The starting design is an 83-residue minibinder that meets its target, an aspartate kinase sequence from Bacteria candidate phyla, with both strands and helices.

Target: MKIRLRNKISRVVLKGVKDRPGIAAKIFTTLGEHGFGIENISETGLSRGRADISFTILDRDLEEVVSLLKTRIASYGAEEVKVDRDVVEIMIRGKDANRPGMAGKVFAILGGLGINIEMITTALNTLTMVIQRNRADEALKALNRRFGDSS

Starting design: SRKKYRPVAFKVKLPDGSEQTRWFMLHVDSPDAQEFERLFRRAQRGEYTEEDEARMLELIEKIEENGDGSSSEMQAALAALSQ

Modelled complex:
Amino acid sequence: MKIRLRNKISRVVLKGVKDRPGIAAKIFTTLGEHGFGIENISETGLSRGRADISFTILDRDLEEVVSLLKTRIASYGAEEVKVDRDVVEIMIRGKDANRPGMAGKVFAILGGLGINIEMITTALNTLTMVIQRNRADEALKALNRRFGDSS
Amino acid sequence: SRKKYRPVAFKVKLPDGSEQTRWFMLHVDSPDAQEFERLFRRAQRGEYTEEDEARMLELIEKIEENGDGSSSEMQAALAALSQ
């Protein structure tokens, strides 16, 4: 399997948004209409009908995105906008990347190293994760040792 | 001018039996993205074929190359169709 690192991204979390499909759609529609390419999109349900909505964007778009969201925070019913500039994306790509238990193996490897995973997504041919940037080299070495091409 | 994007929702079943709404983004003026969405909507209605799946995978590669959508989330949406 091939392992790719993507840097120069930031993670944005809109905290405590009203947990309704119409609100999430409104947020993503606004971002898309302004031309922001968001990725690693996640929504985590909270109590009392609230959710956190997170995504990654290019560093160069961060200031505009944060400004846009902050001016609309009340209309989303959100509590705050959190930003983390110190993340990287790691993608494992290959035929076996979505096999049952692959995410569990990644959790075990990185968890054994004390590396927190901010987000993880499995897809047909990929497993994608967001982790802290200062752990990227360590994570890449461990993942390459376990899943990298040995040819 | 800057590309414009539109969100598309899909459902994922979690191990505990609950559902999570997930999203992918598509470039509004991309013919490849428009074709992908038409095929995806048809599959959501139960009109899924192996031919449609193969075409959607091909479109995701083109979309990734051109930056016409969130390709990782689109692949996750395909995986969710088999749940």

On the binder's strands, P7, W23 and M25 gather around the target's F28, while Y5 makes a backbone hydrogen bond with the target's G32. From the helices, L57, L78 and A79 surround the target's L124, E64 pairs with the target's R93, and E73 hydrogen bonds to the target's backbone at N40 and I41. All structures and binding effects here are computed and would need confirming by experiment.

Each step makes one change to the running best, which at first is the starting design.

## Step 1: A76I

The binder's A76, in helix 3, only grazes the target's T121, T122 and A123. Isoleucine there is predicted to be tolerated, with no real gain, and is not kept. It rests against T121, but the binder's K4 and Q20 lose contacts elsewhere, which may offset the closer fit.

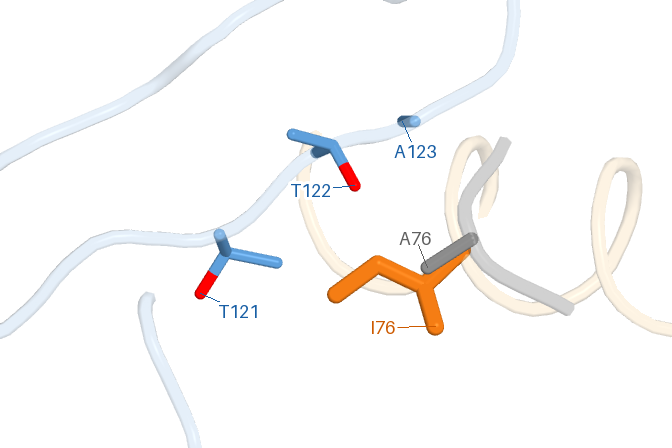
A76I beside the target's T121, T122 and A123, with the old side chain gray, the new one orange and target residues blue. Here and below, any dashes link polar atoms that lie close in one sampled model; the text goes by what most predictions agree on, which may be fewer bonds.

## Step 2: L57Y

In helix 2, the binder's L57 lies against the target's L124. The tyrosine version is predicted to bind worse and is set aside. Y57 still reaches L124, but the binder's L78 no longer does, suggesting that the larger ring disturbs the fit of this cluster.

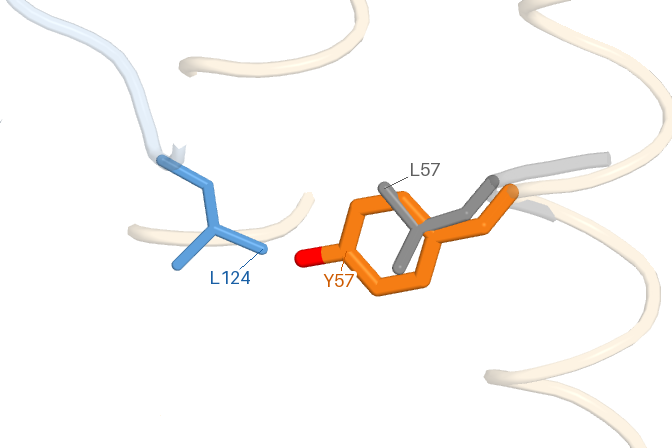
L57Y with the target's L124.

## Step 3: R2E

R2, in the binder's opening loop, has no lasting contact with the target. Reversing its charge is disfavored by the calculation, so arginine stays. The glutamate finds no partner either. The target's acidic D61 and E64 are nearby and may repel it.

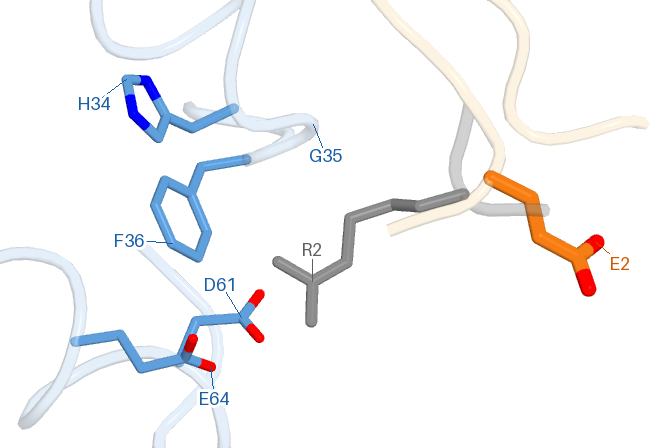
R2E near the target's H34, G35, F36, D61 and E64.

## Step 4: M25I

From strand 2, the binder's M25 touches the target's F28, I38 and I41. Isoleucine leaves predicted binding about the same and is not adopted. It settles against the target's G37 and I38 instead, so this greasy patch seems able to accept more than one hydrophobic shape.

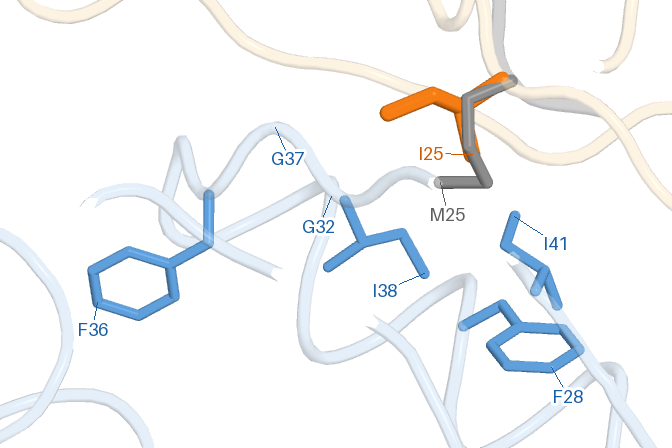
M25I among the target's F28, G32, F36, G37, I38 and I41.

## Step 5: P7K

The binder's P7, in strand 1, sits against F28 and T29 of a target helix. Lysine is predicted to be severely damaging, and proline remains. The variant cannot be placed on the target with confidence, so its contacts are unknown. A long, charged chain is plausibly a poor substitute for a compact, nonpolar ring beside phenylalanine.

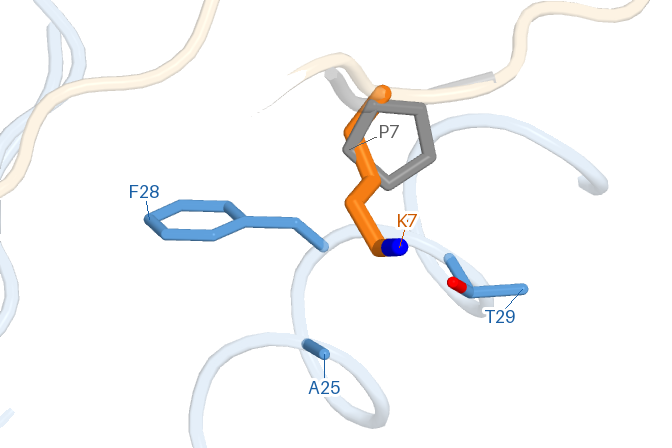
P7K with the target's A25, F28 and T29.

## Step 6: K3I

K3, in the binder's opening loop, just brushes the target's G32 and G35. With isoleucine, the design is expected to be a much weaker binder, and the change is dropped. No reliable bound arrangement emerges, and the lysine's faint contacts do not explain so large an effect.

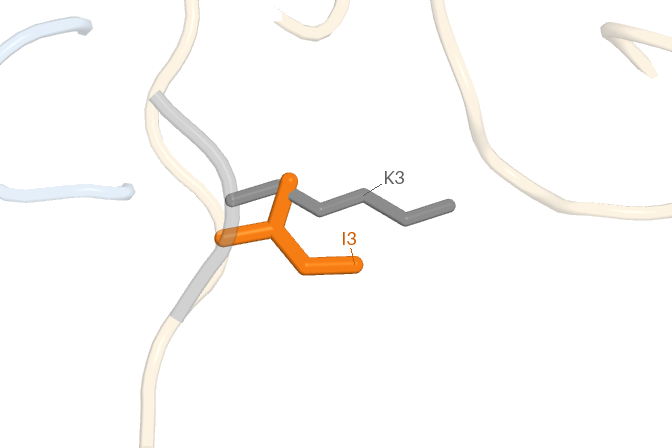
K3I, with no target residue close enough to be drawn.

## Step 7: E73N

The binder's E73, in helix 3, hydrogen bonds to the backbone of the target's N40 and I41. Asparagine is predicted to boost binding greatly, and this design becomes the running best.

N73 keeps those bonds and also nestles against both residues. Next door, the binder's S71 gains a backbone hydrogen bond to the target's E39, and S72 bonds to N40 and touches T128, though Q20 loses its bond to the target's E43. A shorter, neutral side chain probably lets this stretch sit closer, without bringing a negative charge up to E39.

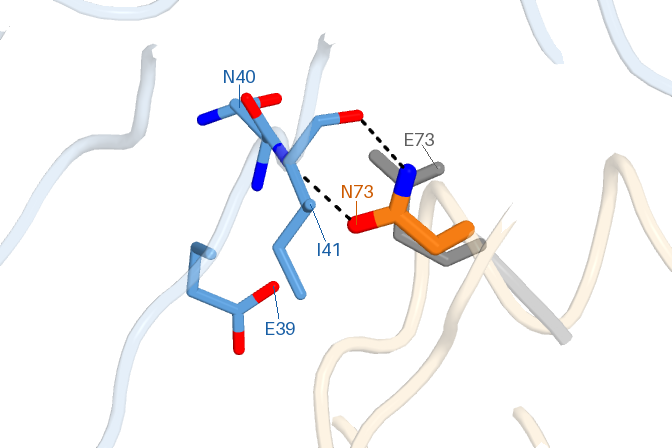
E73N with the target's E39, N40 and I41.

## Step 8: E61L

In the new running best, the binder's E61 in helix 2 forms a salt bridge with the target's R93. The calculation is indifferent to leucine here, so glutamate stays. L61 hardly reaches R93. The bridge appears dispensable, perhaps because the binder's E64 also pairs with that arginine.

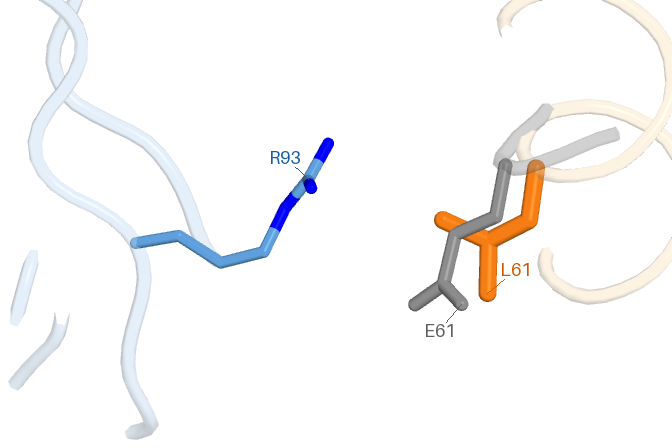
E61L with the target's R93.

## Step 9: R2N

The binder's R2 now hydrogen bonds to the backbone of the target's H34, touches G35 and forms a salt bridge with the target's E64. Asparagine is predicted to be tolerated, without improving on the running best, and is not kept. N2 holds none of these contacts, so they seem to add little. Alongside step 3, this suggests that avoiding a negative charge matters more than supplying a positive one.

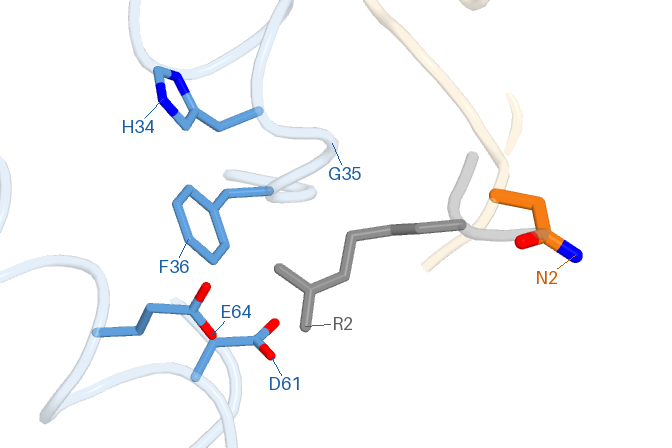
R2N near the target's H34, G35, F36, D61 and E64.

## Step 10: S70R

S70, in the binder's loop before helix 3, tucks against the target's E39. Arginine is predicted to diminish binding sharply and is discarded.

Rather than pairing with E39, R70 lies against the target's G37. The binder's Y5 loses touch with the target's F36 and G37, and its E64 loses a salt bridge to the target's R4. New contacts from the binder's R2 and S71 do not compensate. The long side chain likely crowds a spot that fits serine.

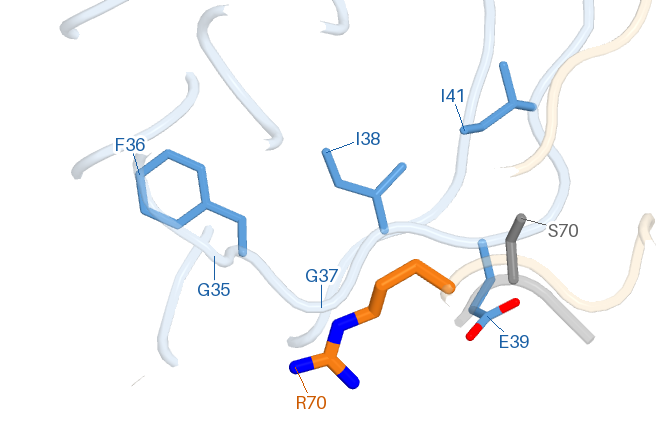
S70R with the target's G35, F36, G37, I38, E39 and I41.

## Step 11: E64L

The binder's E64, in helix 2, forms salt bridges with the target's R4 and R93 and also leans against R4. The leucine variant is predicted to bind far worse, so glutamate is retained.

L64 makes no lasting contact. Despite some new contacts elsewhere, the binder's Y5 slips off the target's F36 and G37, and L57 leaves L124. Unlike E61, this acid seems to be an anchor that holds the wider interface in position.

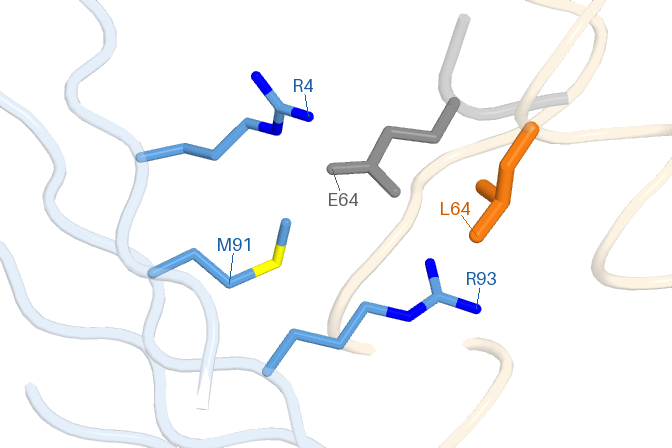
E64L with the target's R4, M91 and R93.

## Step 12: Q20R

The binder's Q20, in strand 2, has had no steady partner since step 7. Arginine is predicted to be advantageous and joins N73 in the running best. R20 forms salt bridges with the target's D19 and E43. Its length and positive charge probably let it use an acidic patch that glutamine left unengaged.

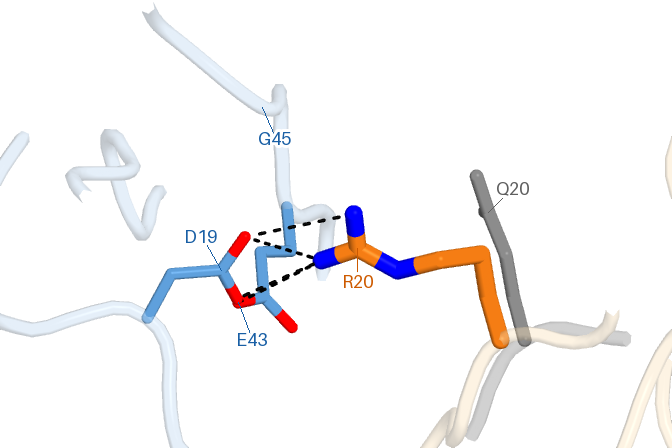
Q20R with the target's D19, E43 and G45.

## Step 13: S70K

The binder's S70 still rests against the target's E39. Lysine is strongly disfavored by the calculation, and serine stays. Like arginine, it ends up against the target's G37. The binder's R20 also loses its bridge to the target's E43, and E53 comes away from L124. Both long, basic residues appear to shift the binder, even with an acid close by to attract them.

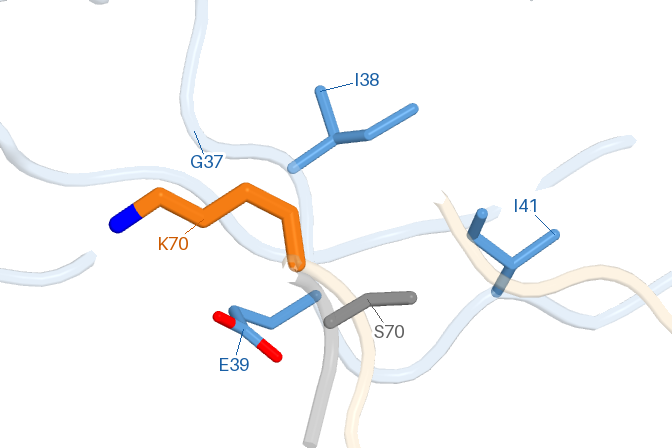
S70K with the target's G37, I38, E39 and I41.

## Step 14: Y5H

The binder's Y5, in strand 1, bonds backbone to backbone with the target's G32 and lies across G32, G35, F36 and G37. The histidine version is expected to be a weaker binder and is passed over. The backbone bond survives, but the packing disappears, as do some contacts of the binder's K4 and S72. Glycines leave a surface open, and tyrosine's broader ring probably covers it better.

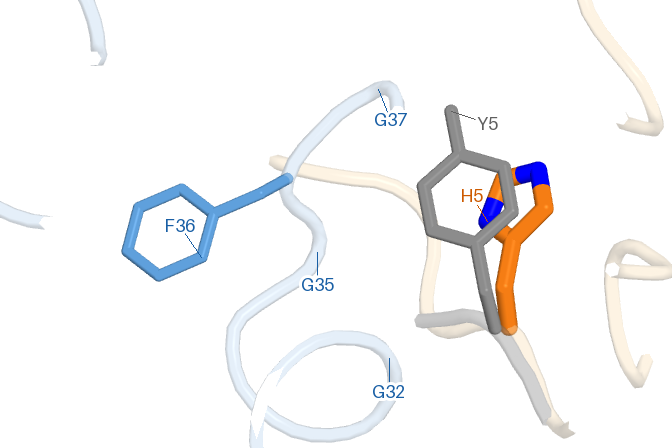
Y5H with the target's G32, G35, F36 and G37.

## Step 15: R20G

The binder's R20 pairs with the target's D19 and E43. Glycine is predicted to bind worse, so arginine remains. G20 has no steady contact, which supports the idea that those salt bridges account for the gain in step 12. Glycine's flexibility may also loosen the strand.

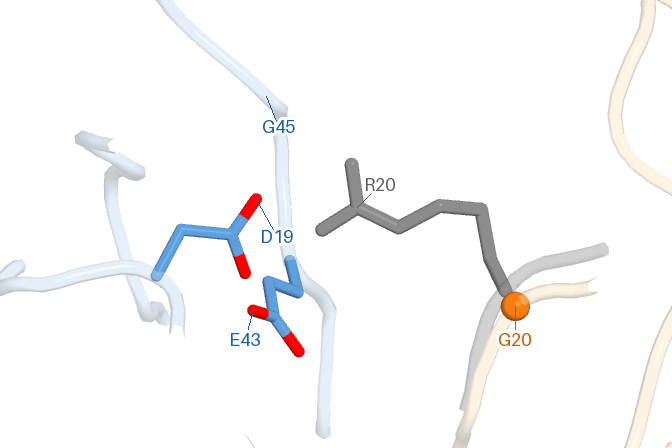
R20G with the target's D19, E43 and G45.

## Step 16: E53V

In helix 2, the binder's E53 rests against the target's L124. Valine is predicted to be neutral and is not carried forward. It only skims L124, while the binder's Q75 picks up a contact with the target's T126. Valine is more hydrophobic, but seems too short to profit from the nearby leucine.

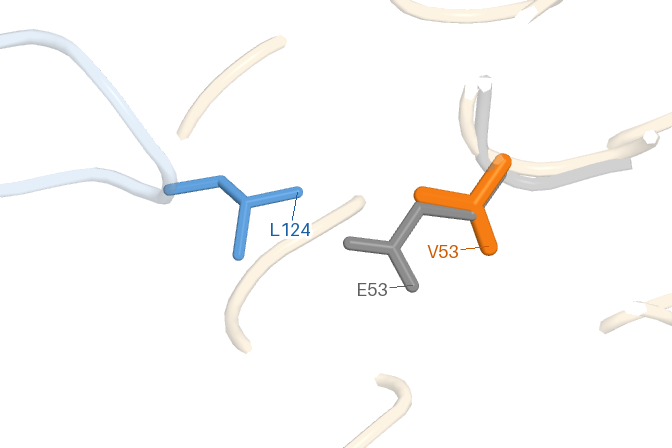
E53V with the target's L124.

## Step 17: R2K

The binder's R2 still engages the target's H34, G35 and E64. With lysine the design is expected to bind about equally well, and the running best stands. K2 keeps the H34 and G35 contacts but not the salt bridge, which again appears to be optional.

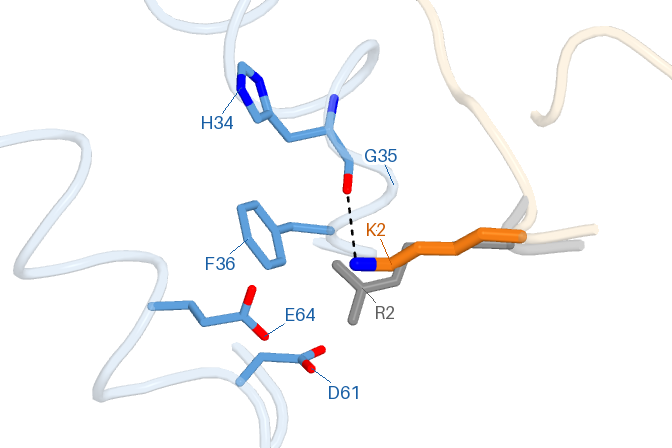
R2K near the target's H34, G35, F36, D61 and E64.

## Step 18: L78V

The binder's L78, in helix 3, presses against the target's L124. Valine is neither favored nor disfavored by the calculation, so leucine stays. V78 makes only slight contact, but other binder residues around L124 may cover for it. This also suggests that losing the L78 contact was not the whole problem in step 2.

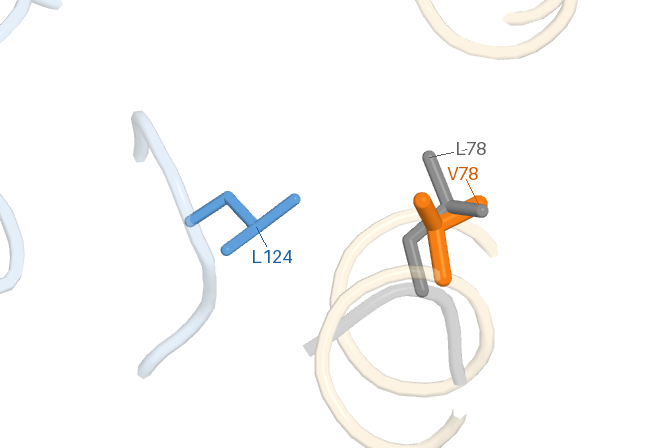
L78V with the target's L124.

## What this target wants

The best design overall carries E73N and Q20R. It is predicted to bind far better than the start, and its interface is modelled with confidence.

Final design: SRKKYRPVAFKVKLPDGSERTRWFMLHVDSPDAQEFERLFRRAQRGEYTEEDEARMLELIEKIEENGDGSSSNMQAALAALSQ

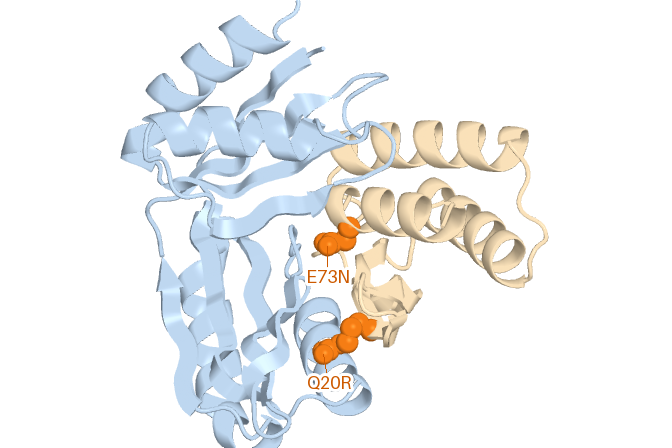
The final complex, with the target pale blue, the binder pale orange and the side chains that differ from the start as orange spheres.

The predictions favor small, neutral, polar residues along the target's E39 to I41: asparagine at binder position 73 and serine at 70. They also favor matched charges at particular sites, with binder R20 facing the target's D19 and E43, and binder E64 facing its R4, R6 and R93. Other salt bridges, from binder positions 2 and 61, look dispensable.

Around the target's F28 and the glycine-rich stretch after it, the predictions favor proline at binder position 7, tyrosine at 5 and a hydrophobic residue at 25. W23 sits here too but was never varied. At the target's L124, leucine at binder position 57 is preferred to tyrosine, while 53 and 78 accept valine.

The changes to avoid on the binder, by these calculations, are long basic residues at 70, lysine at 7, isoleucine at 3, glutamate at 2, histidine at 5, and anything like R20G or E64L that strips away the charge at those anchors.